Designing an antibody against Death-on-curing protein

A tyrosine on a target helix, met by both antibody chains, is the most distinctive residue of this site on Death-on-curing protein from Pseudomonadota. Nothing here comes from an assay: all structures and effects on binding are a model's predictions.

The target: MGEVTEPVWIEAELALAIHDRQLAEHGGPIGVRDAAALESALGRPRNQWAYGESDLCALAAAYAYGVARNHPFTDGNKRTAWVLARLFLALNNVQVGFAPEDAIQMVLALASGSLGEGEVARWFKARLS

The starting antibody Fv: VH: EVQLVESGGGLVQPGGSLRLSCAASEFTFSSYAMSWVRQAPGKGLEWVSVINNRGNTYYADSVKGRFTISRDNSKNTLYLQMNSLRAEDTGVYYCARVEKRNFAYWGQGTLVTVSS VL: DIQMTQSPSSLSASVGDRVTITCQASQDIISDLNWYQQKPGKAPKLLIFDARKLQTGVPSRFSASGSGTDFTFTISSLQPEDIATYYCHQYGTIPRTFGQGTRLEIK

Heavy and light chain residues carry the prefixes H: and L:, target residues carry none, and numbering is sequential along each chain. The tyrosine is Tyr51. Each design is built on and compared with the running best, initially the starting antibody.

H:Asn56 rests against Trp49, so what does H:N56L do? Predicted affinity is lower, and the substitution is dropped. The complex cannot be modelled reliably, but leucine may be an awkward shape beside the indole ring.

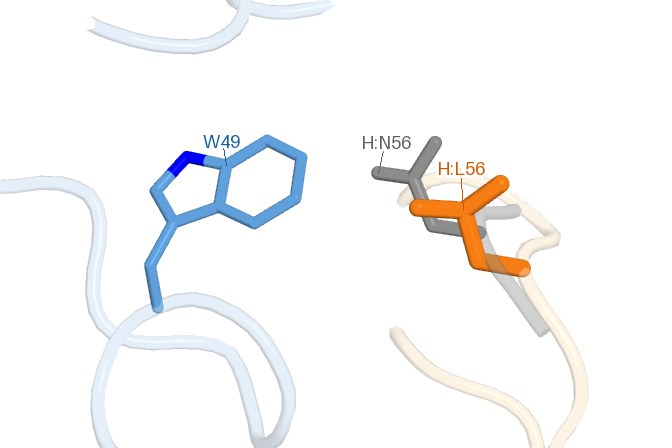
H:N56L beside Trp49, with the old side chain gray, the new one orange and the target blue. In every panel, a dashed line is a polar contact in that particular model; the description keeps to bonds found in a majority of the models.

What about L:Y91E, L:T93N, L:I94L and L:R96Y together? L:Tyr91 and L:Ile94 hydrogen-bond to Asn47 through their backbones, L:Thr93 grazes Ser40 and Asn47, and L:Ile94 and L:Arg96 lie against Tyr51. The set lowers predicted affinity and is discarded. With the pose uncertain, no single substitution can be blamed.

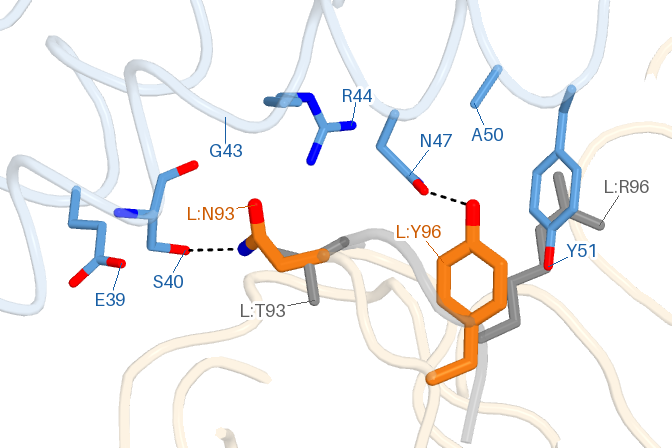
L:R96Y and L:T93N near Ser40, Asn47 and Tyr51.

How does H:N52T fare with L:Y91F, L:G92T and L:I94G? H:Asn52 hydrogen-bonds to the backbone of Ala50, and all three light chain residues use their backbones to bond to Asn47. Predicted affinity is much lower, so the running best stands. No dependable pose emerges; losing both an amide and the isoleucine beside Tyr51 could contribute.

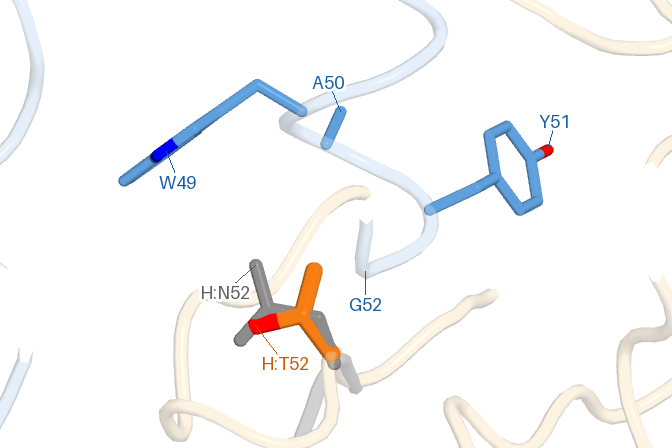
H:N52T laid onto the earlier design's pose, near Trp49, Ala50 and Tyr51.

What happens with L:G92A alone, where glycine's backbone bonds to Asn47? Predicted affinity is about the same, and glycine stays. Alanine keeps the bond, suggesting that a methyl group fits but adds little.

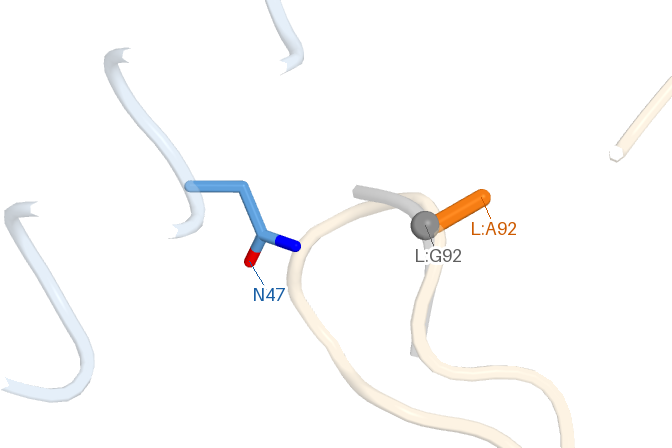
L:G92A beside Asn47.

L:Asp32 forms a salt bridge with Arg44, so what follows from L:D32K? The design is set aside, its predicted affinity far lower. Its placement is unresolved, but swapping attraction for repulsion between positive charges is the likely cause.

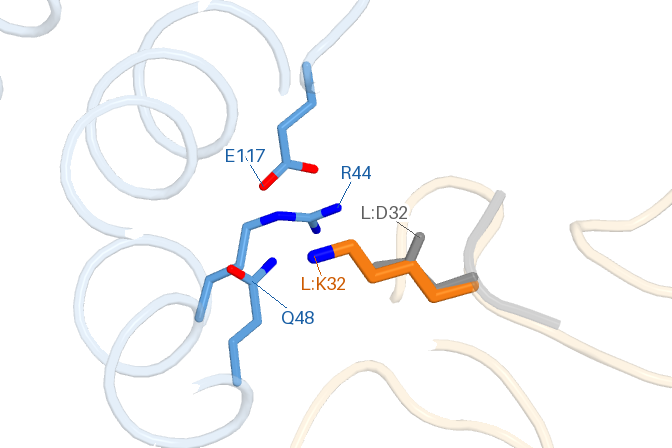
L:D32K laid onto the earlier design's pose, near Arg44, Gln48 and Glu117.

And H:R54Y? H:Arg54 lies against Val4 and Trp49 and hydrogen-bonds to Ser54 and the backbones of Trp49 and Glu53. Predicted affinity is lower, so arginine remains. The new contacts are uncertain, though a rigid tyrosine probably cannot match arginine's reach and multiple hydrogen-bond donors.

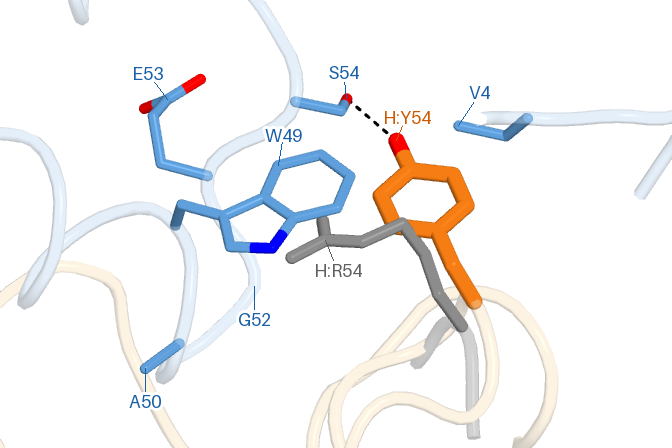
H:R54Y among Val4, Trp49, Glu53 and Ser54.

What does H:N56V make of the asparagine's contact with Trp49? It gives lower predicted affinity and is not kept. The model cannot settle on a pose; valine, like leucine, may bring branched hydrocarbon bulk where it fits poorly.

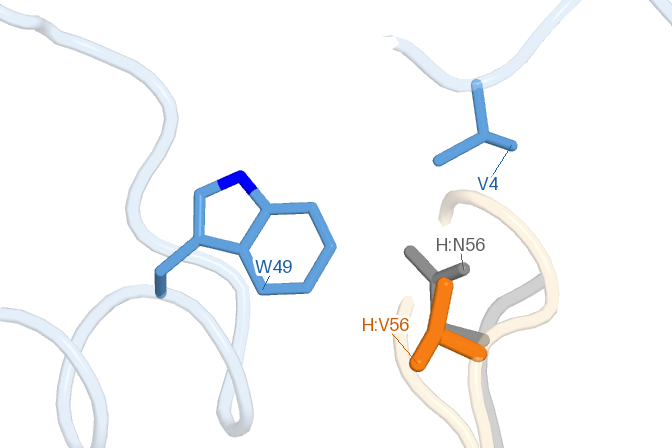
H:N56V near Val4 and Trp49.

L:Asp28 bonds to Ser40 through its backbone, so how does L:D28L fare? Predicted affinity is lower, and aspartate stays. No trustworthy structure explains this. Leucine has the same backbone, so perhaps the negative charge matters near the target's Arg44 and Arg69.

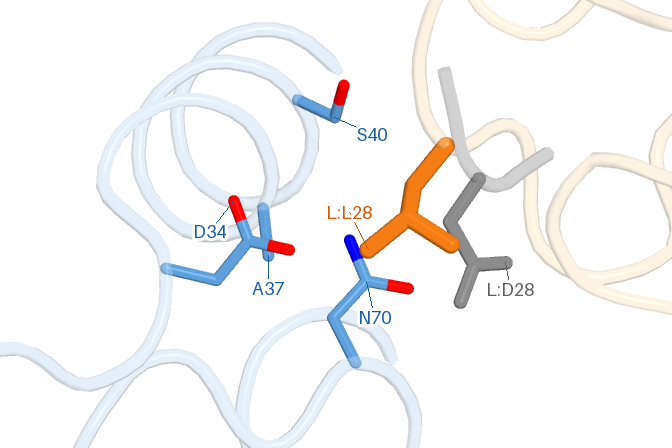
L:D28L near Ala37, Ser40 and Asn70.

What comes of combining H:V50A, H:Y58I, L:G92F and L:R96Y? H:Val50 and L:Arg96 touch Tyr51, H:Tyr58 covers Ala50, and L:Gly92 bonds to Asn47. With predicted affinity much lower, the combination is abandoned. The binding geometry is unclear; disturbed packing around Tyr51 and crowding near Asn47 are both plausible.

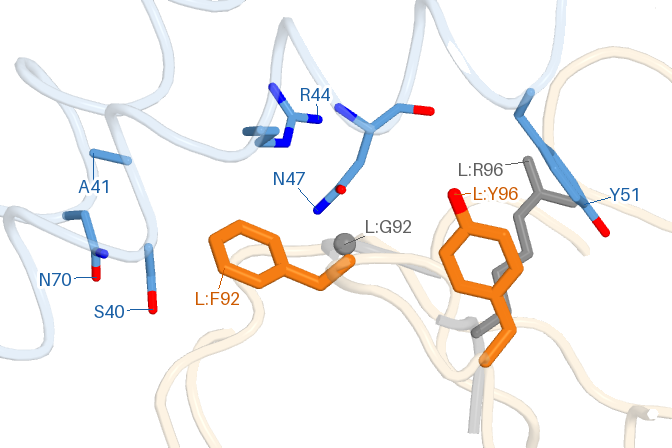
L:G92F and L:R96Y near Arg44, Asn47 and Tyr51.

Now consider H:R101Y, H:A104V, L:Y91F and L:G92A. Neither heavy chain residue has a lasting target contact, while both light chain residues bond to Asn47 through their backbones. What results? Predicted affinity is higher, and all four enter the running best. H:Tyr101 brushes Gln48, H:Val104 stays out of contact, and L:Phe91 and L:Ala92 keep their bonds. Elsewhere, H:Asn52 gains a bond to the Trp49 backbone, L:Gln27 meets Ala36 and L:Thr93 meets Ser40, while L:Ile94 loses its bond to Asn47. The interface may have resettled, but no one substitution can take the credit.

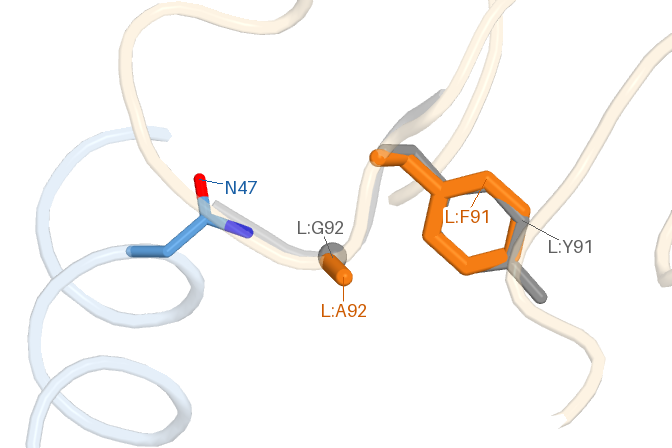
L:G92A and L:Y91F beside Asn47.

What of H:N53K, H:N56S, L:I30G and L:F91R? H:Asn53 skims Met1 and Gly52, H:Asn56 now only grazes Trp49, L:Ile30 sits against Tyr65 and Arg69, and L:Phe91 bonds to Asn47. Predicted affinity is far lower, and none is retained. The pose is doubtful; added positive charge or the lost isoleucine packing might be responsible.

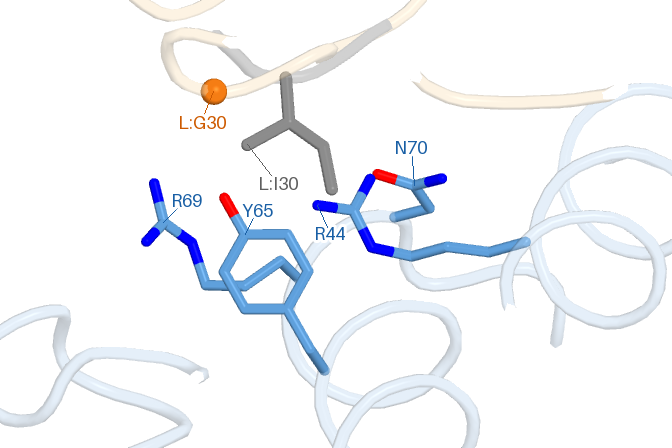
L:I30G near Arg44, Tyr65, Arg69 and Asn70.

L:Phe91 bonds to Asn47 only through its backbone, so what does L:F91K change? Much lower predicted affinity rules it out. The model offers no reliable contacts, but the ring may support the loop in a way that a flexible, charged side chain cannot.

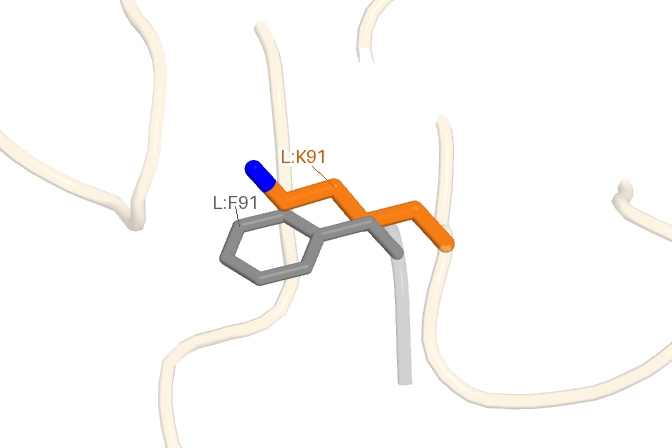
L:F91K, with no target residue close enough to be drawn.

What about H:N56A, at the asparagine that skims Trp49? Predicted affinity is higher, and this design becomes the running best. Alanine nestles against Trp49 and H:Trp47 reaches Tyr51, although H:Asn52 and H:Arg54 lose bonds to the backbones of Ala50 and Trp49, respectively. A lone methyl seems to let the indole come close where leucine and valine were too bulky.

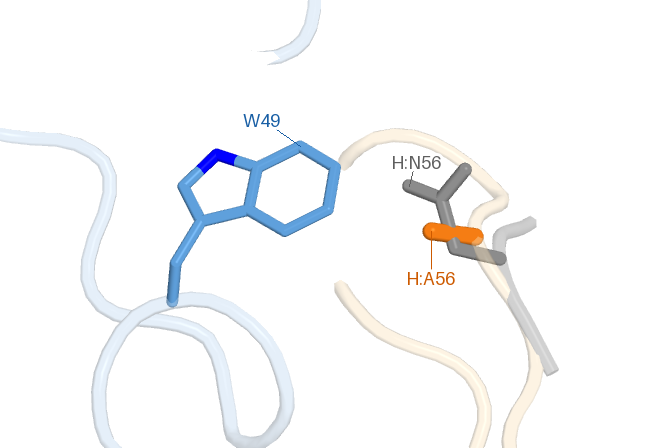
H:N56A beside Trp49.

H:Ala33 lies against Tyr51, so how does H:A33R do? Predicted affinity comes out far lower, and alanine is kept. No convincing pose is found; a long, charged side chain probably crowds the space the tyrosine occupies.

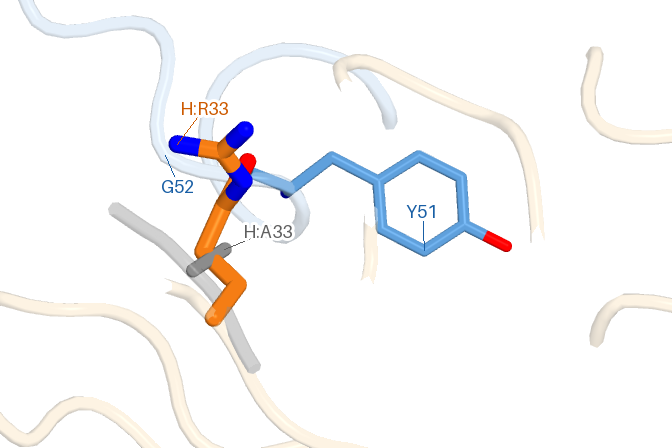
H:A33R near Tyr51 and Gly52.

H:Val98 also touches Tyr51. What is the effect of H:V98I? Predicted affinity is lower, so valine stays. Isoleucine still meets Tyr51 and H:Phe103 joins it, but H:Trp47 loses that contact and H:Lys100 loses its salt bridge with Glu53. The extra carbon may nudge the tyrosine out of place, though these exchanges do not establish the cause.

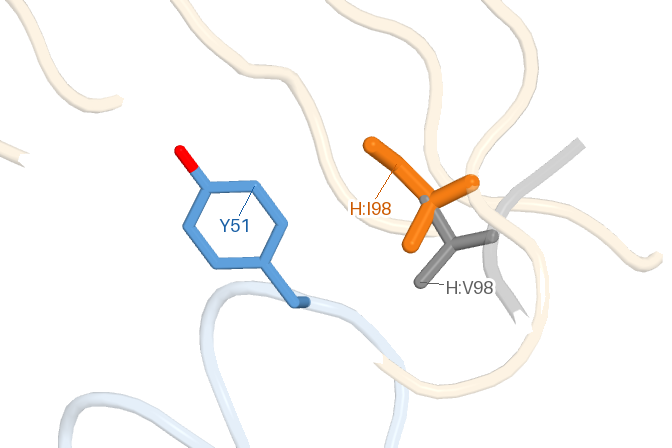
H:V98I beside Tyr51.

What happens with H:G55V, H:A56I, H:Y58D and L:R96M? H:Gly55 has no persistent contact, H:Ala56 touches Trp49, H:Tyr58 covers Ala50, and L:Arg96 now bonds to Asn47 while flanking Tyr51. This design has much lower predicted affinity and is passed over. Its pose is unreliable. Renewed bulk beside Trp49 would fit the earlier pattern, but any of the four could contribute.

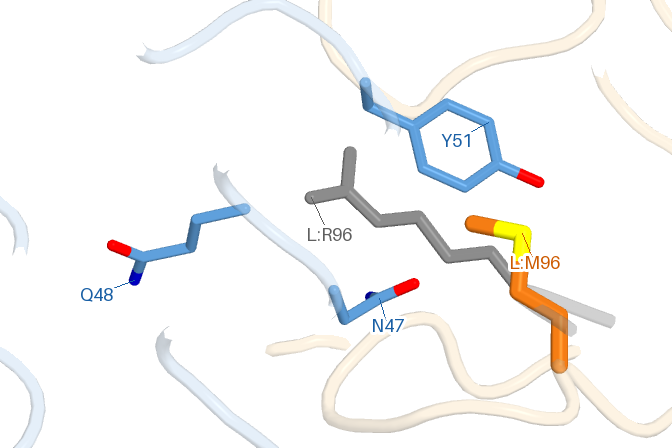
L:R96M near Asn47, Gln48 and Tyr51.

L:Pro95 makes no sustained contact with the target, so what does L:P95A do? Predicted affinity is much higher, and the substitution joins the running best. Alanine makes no steady contact either. H:Asn53 gains a bond to Ser54, and H:Tyr101 leans on and bonds to Glu53, while the H:Trp47 packing against Tyr51 and the H:Lys100 salt bridge are lost. Local contacts do not explain the gain; removing proline's ring may free the loop and let both chains reseat.

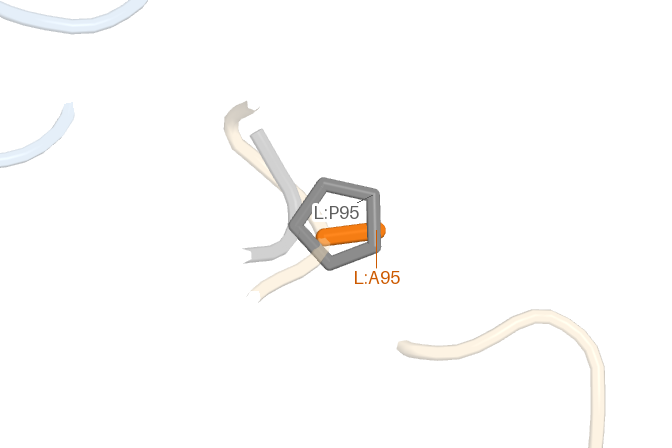
L:P95A, with no target residue near enough to be drawn.

That design is the best overall, with far higher predicted affinity than the start and a confidently modelled interface. It carries H:N56A, H:R101Y, H:A104V, L:Y91F, L:G92A and L:P95A.

Its sequence: VH: EVQLVESGGGLVQPGGSLRLSCAASEFTFSSYAMSWVRQAPGKGLEWVSVINNRGATYYADSVKGRFTISRDNSKNTLYLQMNSLRAEDTGVYYCARVEKYNFVYWGQGTLVTVSS VL: DIQMTQSPSSLSASVGDRVTITCQASQDIISDLNWYQQKPGKAPKLLIFDARKLQTGVPSRFSASGSGTDFTFTISSLQPEDIATYYCHQFATIARTFGQGTRLEIK

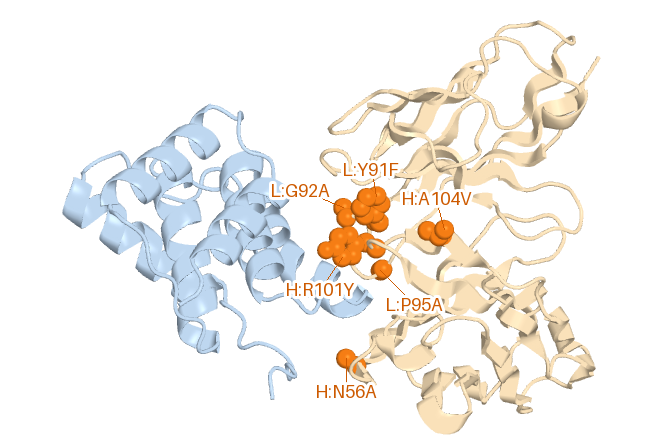
The final complex, with the target pale blue, the binder pale orange and side chains that differ from the start as orange spheres.

The predictions favor a snug pocket for Tyr51, with small H:Ala33, H:Val50 and H:Val98 alongside H:Phe103, L:Ile94 and L:Arg96, and a hydrogen bond from H:Trp47. Beside Trp49 they favor alanine at H:56 and arginine at H:54, with H:Asn52 bonding to the target backbone. H:Tyr58 covers Ala50, while H:Asn53 and H:Tyr101 supply hydrogen bonds to Ser54 and Glu53, though these three were never varied alone.

In the light chain, they favor aspartates at L:32 and L:28, facing Arg44 and Arg69, with nonpolar L:Ile30 against Tyr65. Asn47 is held by L:Arg96 and the backbones of an aromatic L:91 and a small L:92, and alanine is preferred to proline at L:95. The changes to avoid, on these predictions, are lysine at L:32 or L:91, loss of the acid at L:28, tyrosine at H:54, branched hydrocarbon side chains at H:56, and extra bulk at H:33 or H:98.